# Nanobody variants against a DUF4936 family protein

The target is a DUF4936 family protein from Bacillales.

Target sequence: MLTVFIEYKLDTEKRSHALRLLTSMAGRMEAMGAHQYRLMEGLDQPGLFVETFEVETVQIYEEIKANRLADQDFCDCISGGAAKLHVWAFRPA

Starting nanobody, numbered sequentially rather than by an antibody scheme: EVQLVESGGGLVQPGGSLRLSCAASGFTFSVSLMSWVRQAPGKGLEWVATIYPKGGTTDYVDSVKGRFTISRDNAKKSLYLQMNSLRAEDTAVYYCAKTVFSKNQFYSRGQGTLVTVSS

Predicted structure:
């Protein structure tokens, strides 16, 4: 079981559009094989978002990462675009 | 490398049915987002349907909802499109595609299979 984090800062002018896109993100991530999806905004950093979820295999993680980086509609809402969509996976220590 | 081979196209009368198949190889099919797209004569590519790796989640273009069913068999690395109540406007070359969330972005597609709906 791997824990995935996706971190980005939303462009202030595109926040509302991004939040509309995010309303379906939990279901889409679950359909890709994610579990326990959570969306969080930075307490001390408004506009900074973290999504977290668990996946069973590296292959699921890699497919999700590729799909998220290629999602032009969502990535256009990120300050700095797809290059600032940070995706990491961690295994238990 | 990604290989996708479509089959099952043909000539059918309006109101008829066809079942398209796609054999996939060269990638991990069971974790991939898969779609059918089509190209009518003289037109651009149109997204038709998408199926998530967990095959209970699907999405369709409005014009085919209730008539077309996308399905997959991960063990056989196969994608299917059941097309019922066919109409003349469904005439197109149909392509199987490995895709991303964006409906307008496709990584790979096959050679296509022709569906002609004509009286």
């Amino acid at each position: 079981m791997l824990t995935v984090f996706i971190e980005y800062k939303l462009d202030t002018e595109k926040r509302s559009h991004a939040l509309r896109l995010l309303t379906s993100m939990a279901g889409r991530m679950e359909a890709m094989g994610a579990h326990q999806y959570r969306l969080m905004e930075g307490l001390d950093q408004p506009g900074l978002f973290v999504e977290t979820f668990e996946v069973e295999t590296v292959q699921i993680y890699e497919e999700i990462k590729a799909n998220r980086l290629a999602d032009q509609d969502f990535c256009d809402c990120i300050s700095g675009g797809a290059a600032k969509l940070h995706v990491w996976a961690f295994r238990p220590a | 490398e990604v290989q996708l081979v479509e089959s099952g196209g043909g000539l059918v009368q309006p109101g008829g049915s066809l079942r398209l198949s796609c054999a996939a190889s060269g990638f991990t099919f069971s974790v991939s987002l898969m779609s059918w797209v089509r190209q009518a004569p003289g037109k651009g590519l149109e997204w038709v349907a998408t199926i998530y790796p967990k095959g209970g989640t699907t999405d369709y273009v409005d014009s085919v909802k209730g008539r077309f069913t996308i399905s997959r068999d991960n063990a056989k690395k196969s994608l299917y499109l059941q097309m019922n109540s066919l109409r003349a406007e469904d005439t197109a070359v149909y392509y199987c595609a490995k895709t991303v969330f964006s409906k307008n972005q496709f990584y790979s597609r096959g050679q296509g299979t022709l569906v002609t709906v004509s009286s």

Every structure and binding outcome here is predicted from a modelled interface, not measured.

## Round 1: Q105W + Y107W

Q: In the binder's CDR3, Q105 rests against target Q72 and Y107 grazes target A70. What happens when both become tryptophan?

A: Predicted binding is greatly reduced, so the start remains the running best. The variant cannot be placed reliably on the target. Added bulk may be responsible, but there are no contacts to confirm it.

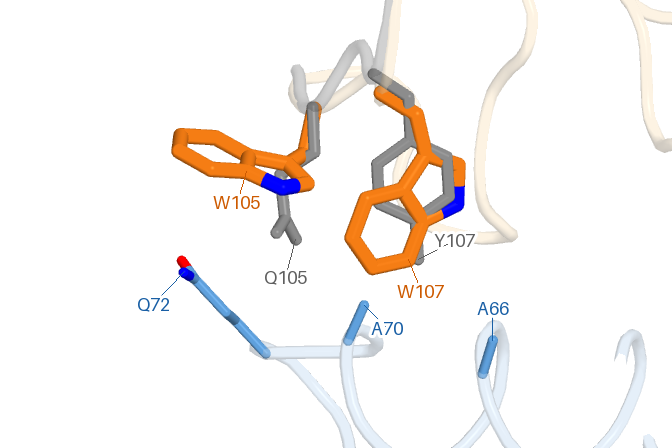
Q105W + Y107W near target A66, A70 and Q72, with old side chains gray, new ones orange and target residues blue. Here and below, any dashes link polar atoms that lie close in one sampled model; the discussion ignores those that don't recur across predictions.

## Round 2: V100F + F101S

Q: CDR3's V100 contacts target N67 and A70, while F101 lies against target M29, M32, N67, R68 and D71. Can the ring move back one position, leaving serine behind?

A: The move is predicted to be damaging. F100 meets target A66 and hydrogen-bonds through its backbone to N67, while S101 reaches only target A70. The relocated ring apparently cannot replace the hydrophobic packing against the methionines.

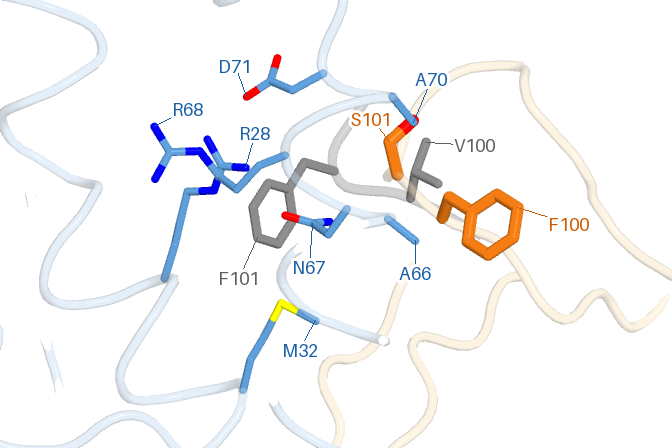
V100F + F101S with target M32, A66, N67, R68 and A70.

## Round 3: T57R + K98N

Q: CDR2's T57 touches target A31, and CDR3's K98 forms a salt bridge with target E63. How do arginine at 57 and asparagine at 98 fare?

A: Predicted binding is improved, and both changes enter the running best. R57 lies along target R28 and A31, while N98 has no lasting contact. Arginine's longer reach may outweigh the lost salt bridge, though neither change is tested alone.

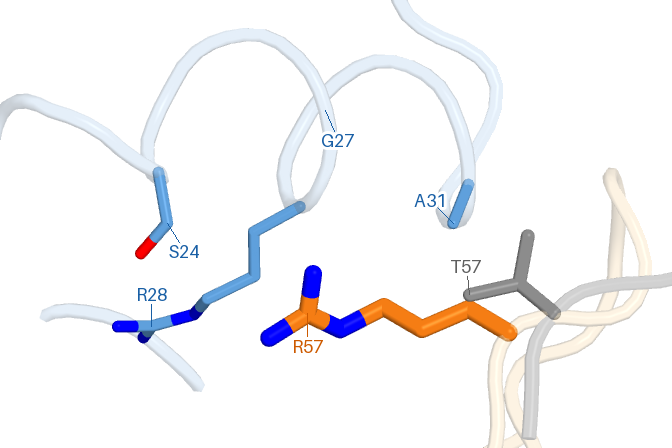
T57R beside target S24, G27, R28 and A31.

## Round 4: R57E + F101Y

Q: Binder R57 contacts target R28 and A31, and F101 now sits against target R28, A70 and D71. What follows from reversing the charge at 57 and adding a hydroxyl at 101?

A: The pair is predicted to be highly damaging. E57 only skims the target, although Y101 gains a hydrogen bond to target D71 and binder Y52 gains one to target R28. These bonds seemingly cannot offset looser packing, which includes binder V31 leaving target I60.

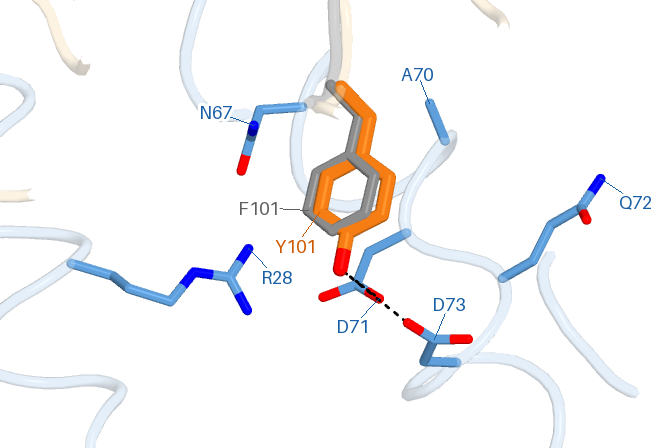
F101Y among target R28, N67, A70 and D71.

## Round 5: K54L + R57Q

Q: CDR2's K54 touches target A31 and G33, with a backbone-to-backbone hydrogen bond to A31, while R57 meets target R28 and A31. What if neutral leucine and glutamine replace them?

A: Predicted binding is reduced. L54 keeps the backbone bond but loses target G33, and Q57 makes only faint contact. Long, positive side chains may suit this loop better.

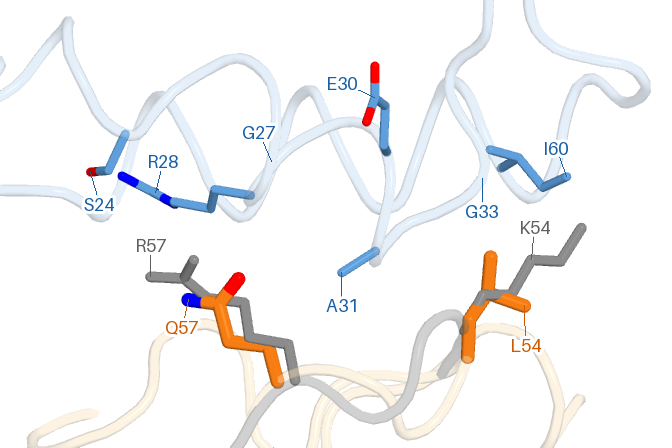
K54L + R57Q facing target G27, R28, A31 and G33.

## Round 6: L33G + V100S

Q: CDR1's L33 leans on target M32, while V100 touches target A66 and bonds through its backbone to target N67. Can glycine and serine stand in?

A: Predicted binding is sharply reduced, and no dependable pose emerges. Both changes remove nonpolar surface, and glycine may also loosen the binder's local structure.

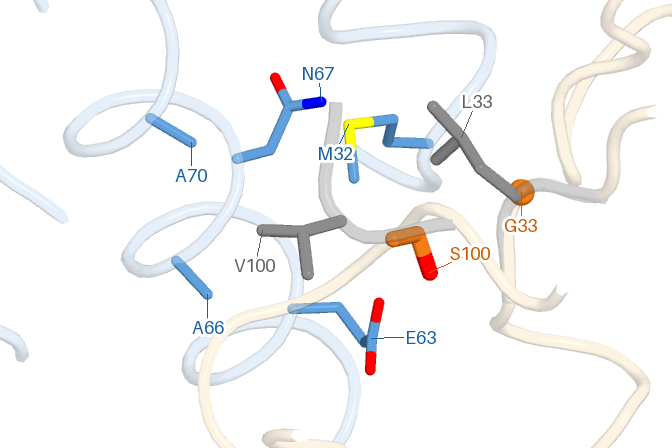
L33G + V100S laid onto the earlier design's pose, near target M32, A66 and N67.

## Round 7: R57Y + F101R

Q: Binder R57 lies against target R28 and A31, and F101 against target R28, A70 and D71. What happens with a ring at 57 and a positive charge at 101?

A: This combination is predicted to be very damaging. Y57 keeps its packing and hydrogen-bonds to the backbone of target S24. R101 forms a salt bridge with target D71 but sits close to target R28, so repulsion and the loss of phenylalanine may outweigh the new bonds.

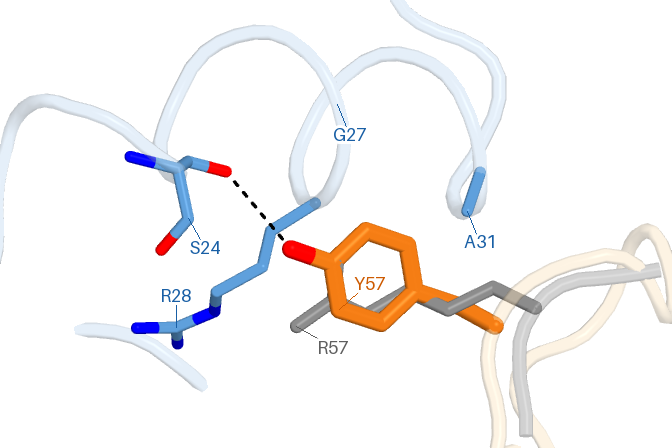
R57Y alongside target S24, G27, R28 and A31.

## Round 8: N98K + Y107L

Q: Binder N98 has no steady partner, and Y107 brushes target E63 and A66. What comes of restoring lysine at 98 and placing leucine at 107?

A: Together they are predicted to be advantageous, and both join the running best. K98 regains its salt bridge with target E63, while L107 just reaches target A70. The backbone bond to target N67 passes from binder V100 to T99. The restored charge pair plausibly helps, but the smaller residue at 107 may also let CDR3 settle differently.

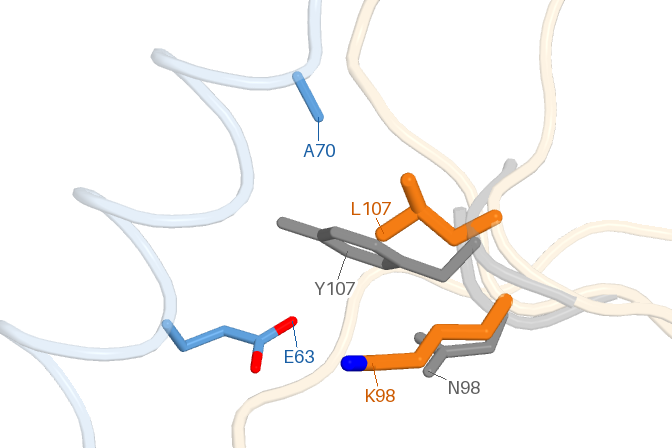
N98K + Y107L near target E63 and A70, with the old binder laid onto the new pose.

## Round 9: P53W + V100K

Q: CDR2's P53 presses against target M32, and V100 now contacts target N67, A70 and D71. How do tryptophan and lysine compare?

A: Predicted binding is greatly reduced, with no trustworthy placement of the binder. Larger side chains may crowd these sites, and losing proline could alter the shape of CDR2.

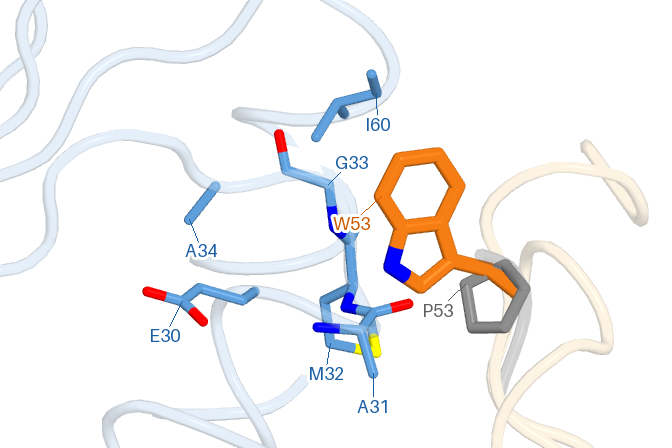
P53W laid onto the earlier design's pose, beside target A31, M32, G33 and I60.

## Round 10: S32N + P53V

Q: Binder S32, in CDR1, lightly touches target E63, while P53 meets target M32. What about asparagine and valine, which are fairly close to them in size?

A: They are predicted to be severely damaging, and the pose is uncertain. As in round 9, proline's backbone constraint may be missed, although a second change accompanies its loss each time.

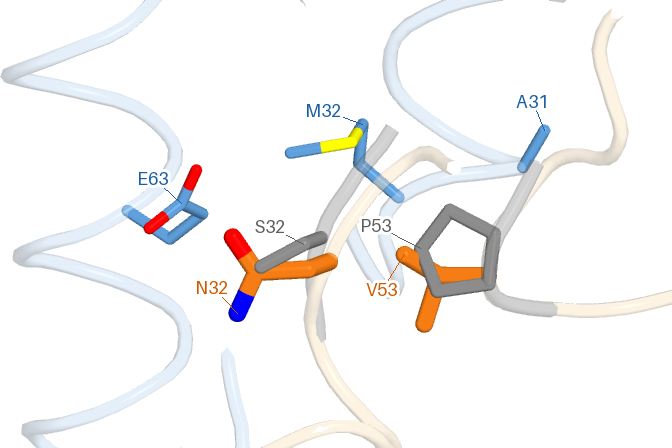
S32N + P53V with target A31, M32 and E63.

## Round 11: L33R + L107W

Q: Binder L33 contacts target M32, and L107 grazes target A70. What do arginine at 33 and tryptophan at 107 do?

A: Predicted binding is much reduced, and the complex has no reliable arrangement. A charge beside the nonpolar methionine could be costly, as could the bulk at 107.

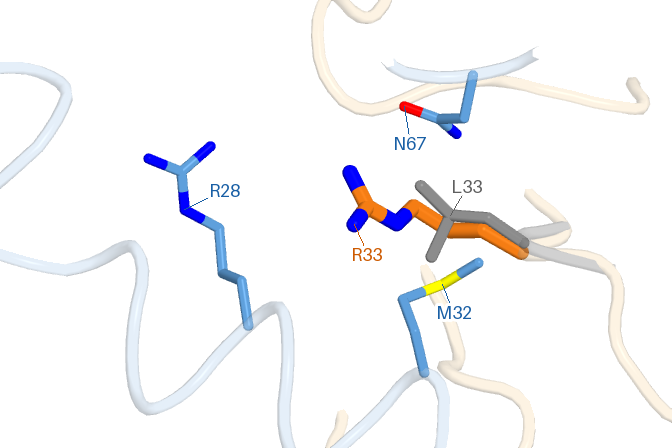
L33R laid onto the earlier design's pose, near target R28, M32 and N67.

## Round 12: F101G + L107I

Q: Binder F101 now nestles among target M25, R28, M29, M32 and R68, while L107 skims target A70. What if the ring is removed and leucine becomes isoleucine?

A: The changes are predicted to be damaging. G101 only brushes target N67, A70 and D71, and I107 makes no steady contact. Binder L33 also loses target M32, and T99 and V100 lose their hold on target N67, suggesting that the ring helps seat its neighbours.

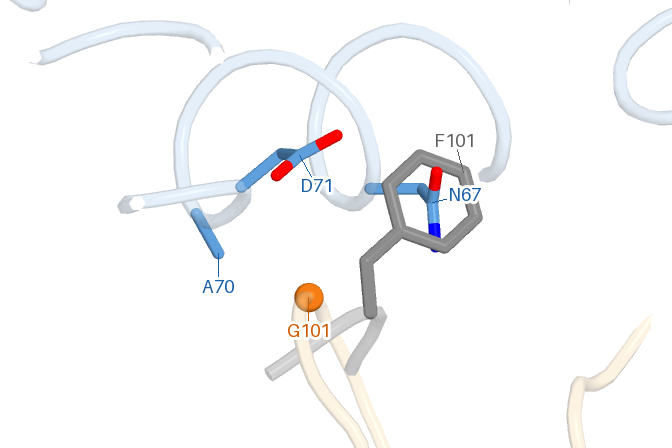
F101G by target N67, A70 and D71, with the old binder laid onto the new pose.

## Round 13: S32R + K54Y

Q: Binder S32 scarcely reaches target E63, while K54 touches target G33 and bonds to the backbone of target A31. How do arginine at 32 and tyrosine at 54 perform?

A: The pair is predicted to be tolerated, with binding about unchanged, so the running best stays. R32 forms a salt bridge with target E63, and Y54 keeps the backbone bond while spreading over target A31, M32, G33 and I60. However, binder K98 loses its bridge and T99 its bond to target N67, so gains and losses may cancel.

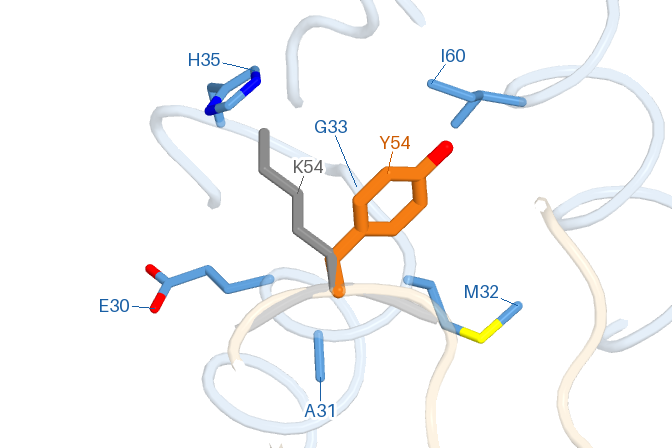
K54Y with target A31, M32, G33 and I60.

## Round 14: K54R + G55K

Q: Binder K54 contacts target G33 and the backbone of target A31, while its neighbour G55 has no regular partner. What happens with arginine at 54 and lysine at 55?

A: Predicted binding is improved, and the running best takes both changes. R54 retains the backbone bond and rests on target A31 and G33, while K55 reaches target E30 and A31. The added packing probably helps, perhaps aided by positive charge near acidic E30, though no salt bridge appears there.

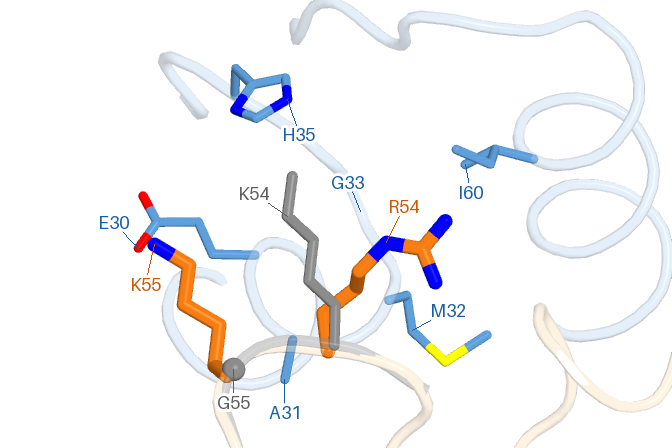
K54R + G55K beside target E30, A31, M32 and G33.

## Round 15: T28D + Q105R

Q: CDR1's T28 has no steady contact, while Q105 lies against target Q72 and hydrogen-bonds to the backbones of target A70 and Q72. What if both become charged?

A: Predicted binding is strongly reduced. D28 hardly meets target Q59, and R105 keeps the bond to target A70 but loses Q72. Glutamine's amide can both donate and accept hydrogen bonds, which may suit this stretch of backbone better than arginine's donor-only side chain.

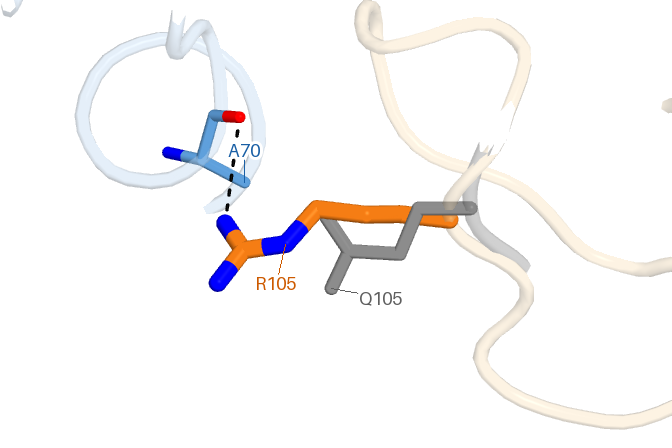
Q105R near target A70, with the old binder laid onto the new pose.

## Round 16: R54Q + T99Y

Q: Binder R54 rests on target A31 and G33, and the backbone of T99 bonds to target N67. Can glutamine and tyrosine take their places?

A: These changes are predicted to be highly damaging. Q54 keeps its backbone bond but loses target G33, and Y99 merely grazes target N67. Binder F101 also leaves target M25 and R28, hinting that the bulky tyrosine displaces CDR3.

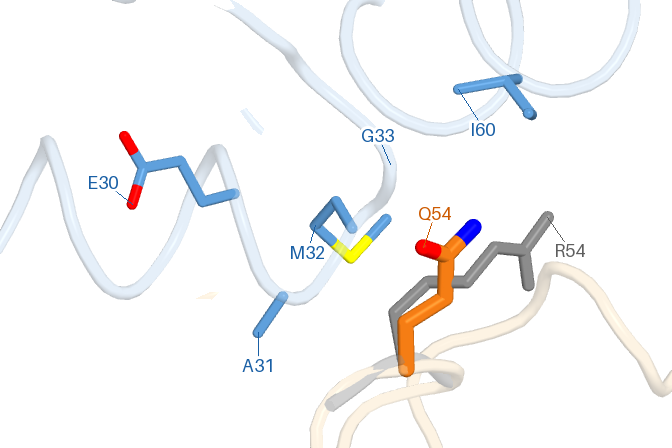
R54Q facing target E30, A31, M32 and G33.

## Round 17: V31D + R54L

Q: CDR1's V31 sits against target E63, and R54 against target A31 and G33. What is the effect of aspartate at 31 and leucine at 54?

A: Predicted binding is reduced by a wide margin. D31 makes only glancing contact with target M32, Q59, I60 and E63, and L54 again misses target G33. An acid probably fits poorly between nonpolar residues and a glutamate, though the leucine may share the cost.

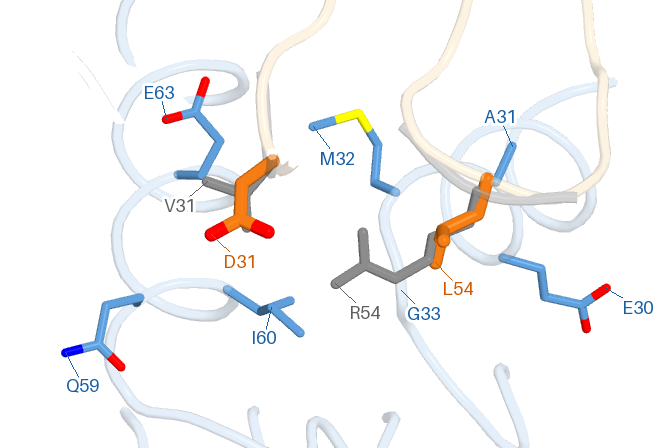
V31D + R54L among target A31, G33, Q59, I60 and E63.

## Round 18: T28Y + Q105K

Q: Binder T28 lacks a lasting partner, while Q105 bonds to the backbones of target A70 and Q72. How do tyrosine at 28 and lysine at 105 fare?

A: The pair is predicted to be damaging. Y28 gains contact with target Q59, but K105 loses the backbone bonds and only skims target A70. The new packing apparently does not compensate for the missing amide.

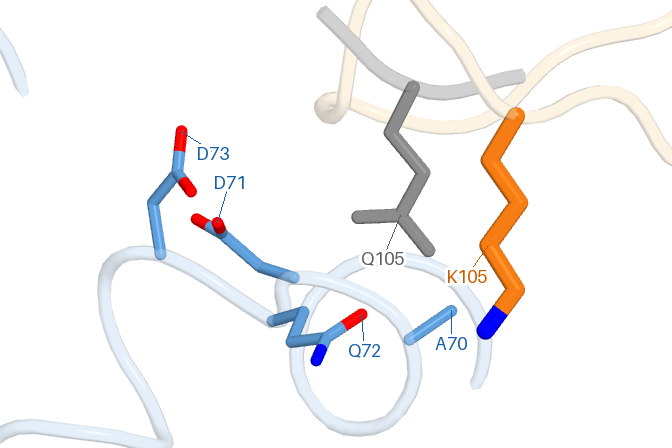
Q105K alongside target A70, D71, Q72 and D73.

## Round 19: T99G + K103R

Q: In CDR3, T99 bonds through its backbone to target N67, while K103 has no stable contact. What do glycine at 99 and arginine at 103 bring?

A: Predicted binding is reduced. R103 forms a salt bridge with target D76, but G99 and V100 lose target N67, and binder V31 leaves target E63. Glycine's flexibility may unsettle the loop by more than the new bridge repays.

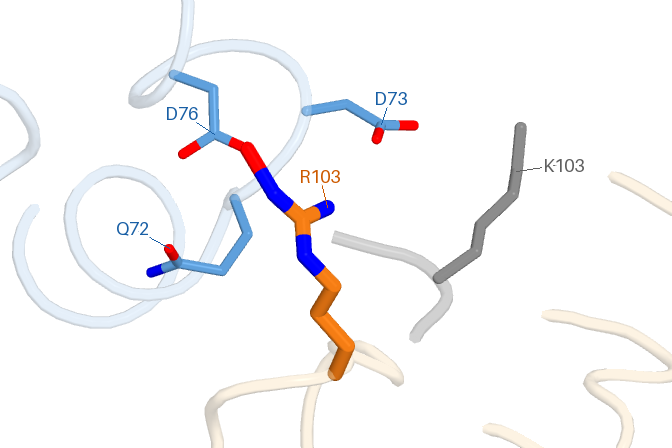
K103R near target Q72, D73 and D76, with the old binder laid onto the new pose.

## The overall best design

The best design comes from round 14 and carries K54R + G55K + T57R + Y107L, with K98 as in the start. Its predicted binding is greatly improved over the starting nanobody, and its interface is modelled with confidence.

Final sequence: EVQLVESGGGLVQPGGSLRLSCAASGFTFSVSLMSWVRQAPGKGLEWVATIYPRKGRTDYVDSVKGRFTISRDNAKKSLYLQMNSLRAEDTAVYYCAKTVFSKNQFLSRGQGTLVTVSS

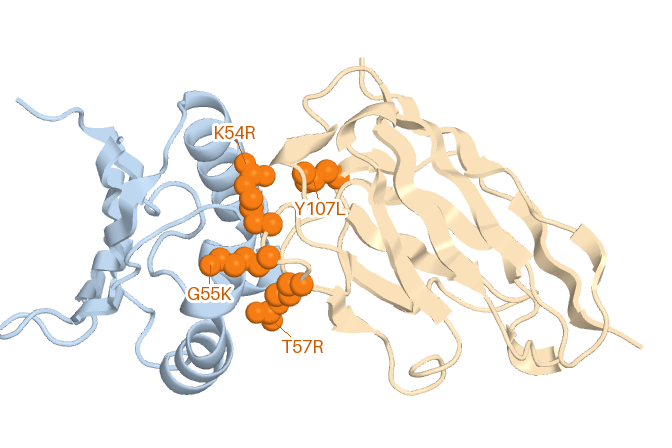
The whole final complex, with the target pale blue, the binder pale orange and side chains that differ from the start as orange spheres.

## What this target wants from a binder

Because changes come in pairs, preferences at single positions are inferences.

The predictions favor nonpolar and aromatic packing around target M32, supplied by binder L33, Y52, P53 and F101. The phenylalanine also reaches target M25, R28, M29 and R68. In CDR2, they favor long, positive side chains at 54, 55 and 57, lying along target R28, E30, A31 and G33. Tyrosine at 54 is tolerated alongside S32R.

On the other target helix, the favored design places V31 and a salt-bridging K98 against target E63. The backbones of binder T99 and S102 bond to target N67 and D71, with a compact V100 nearby. The amide of Q105 holds the target backbone at A70 and Q72, and leucine suits the edge position 107.

The predictions disfavor variants that replace P53, T99, V100, F101 or Q105, put glycine or arginine at 33, introduce acids at 31 or 57, or place tryptophan at 107. A new salt bridge or hydrogen bond is generally not expected to make up for disturbing the existing packing.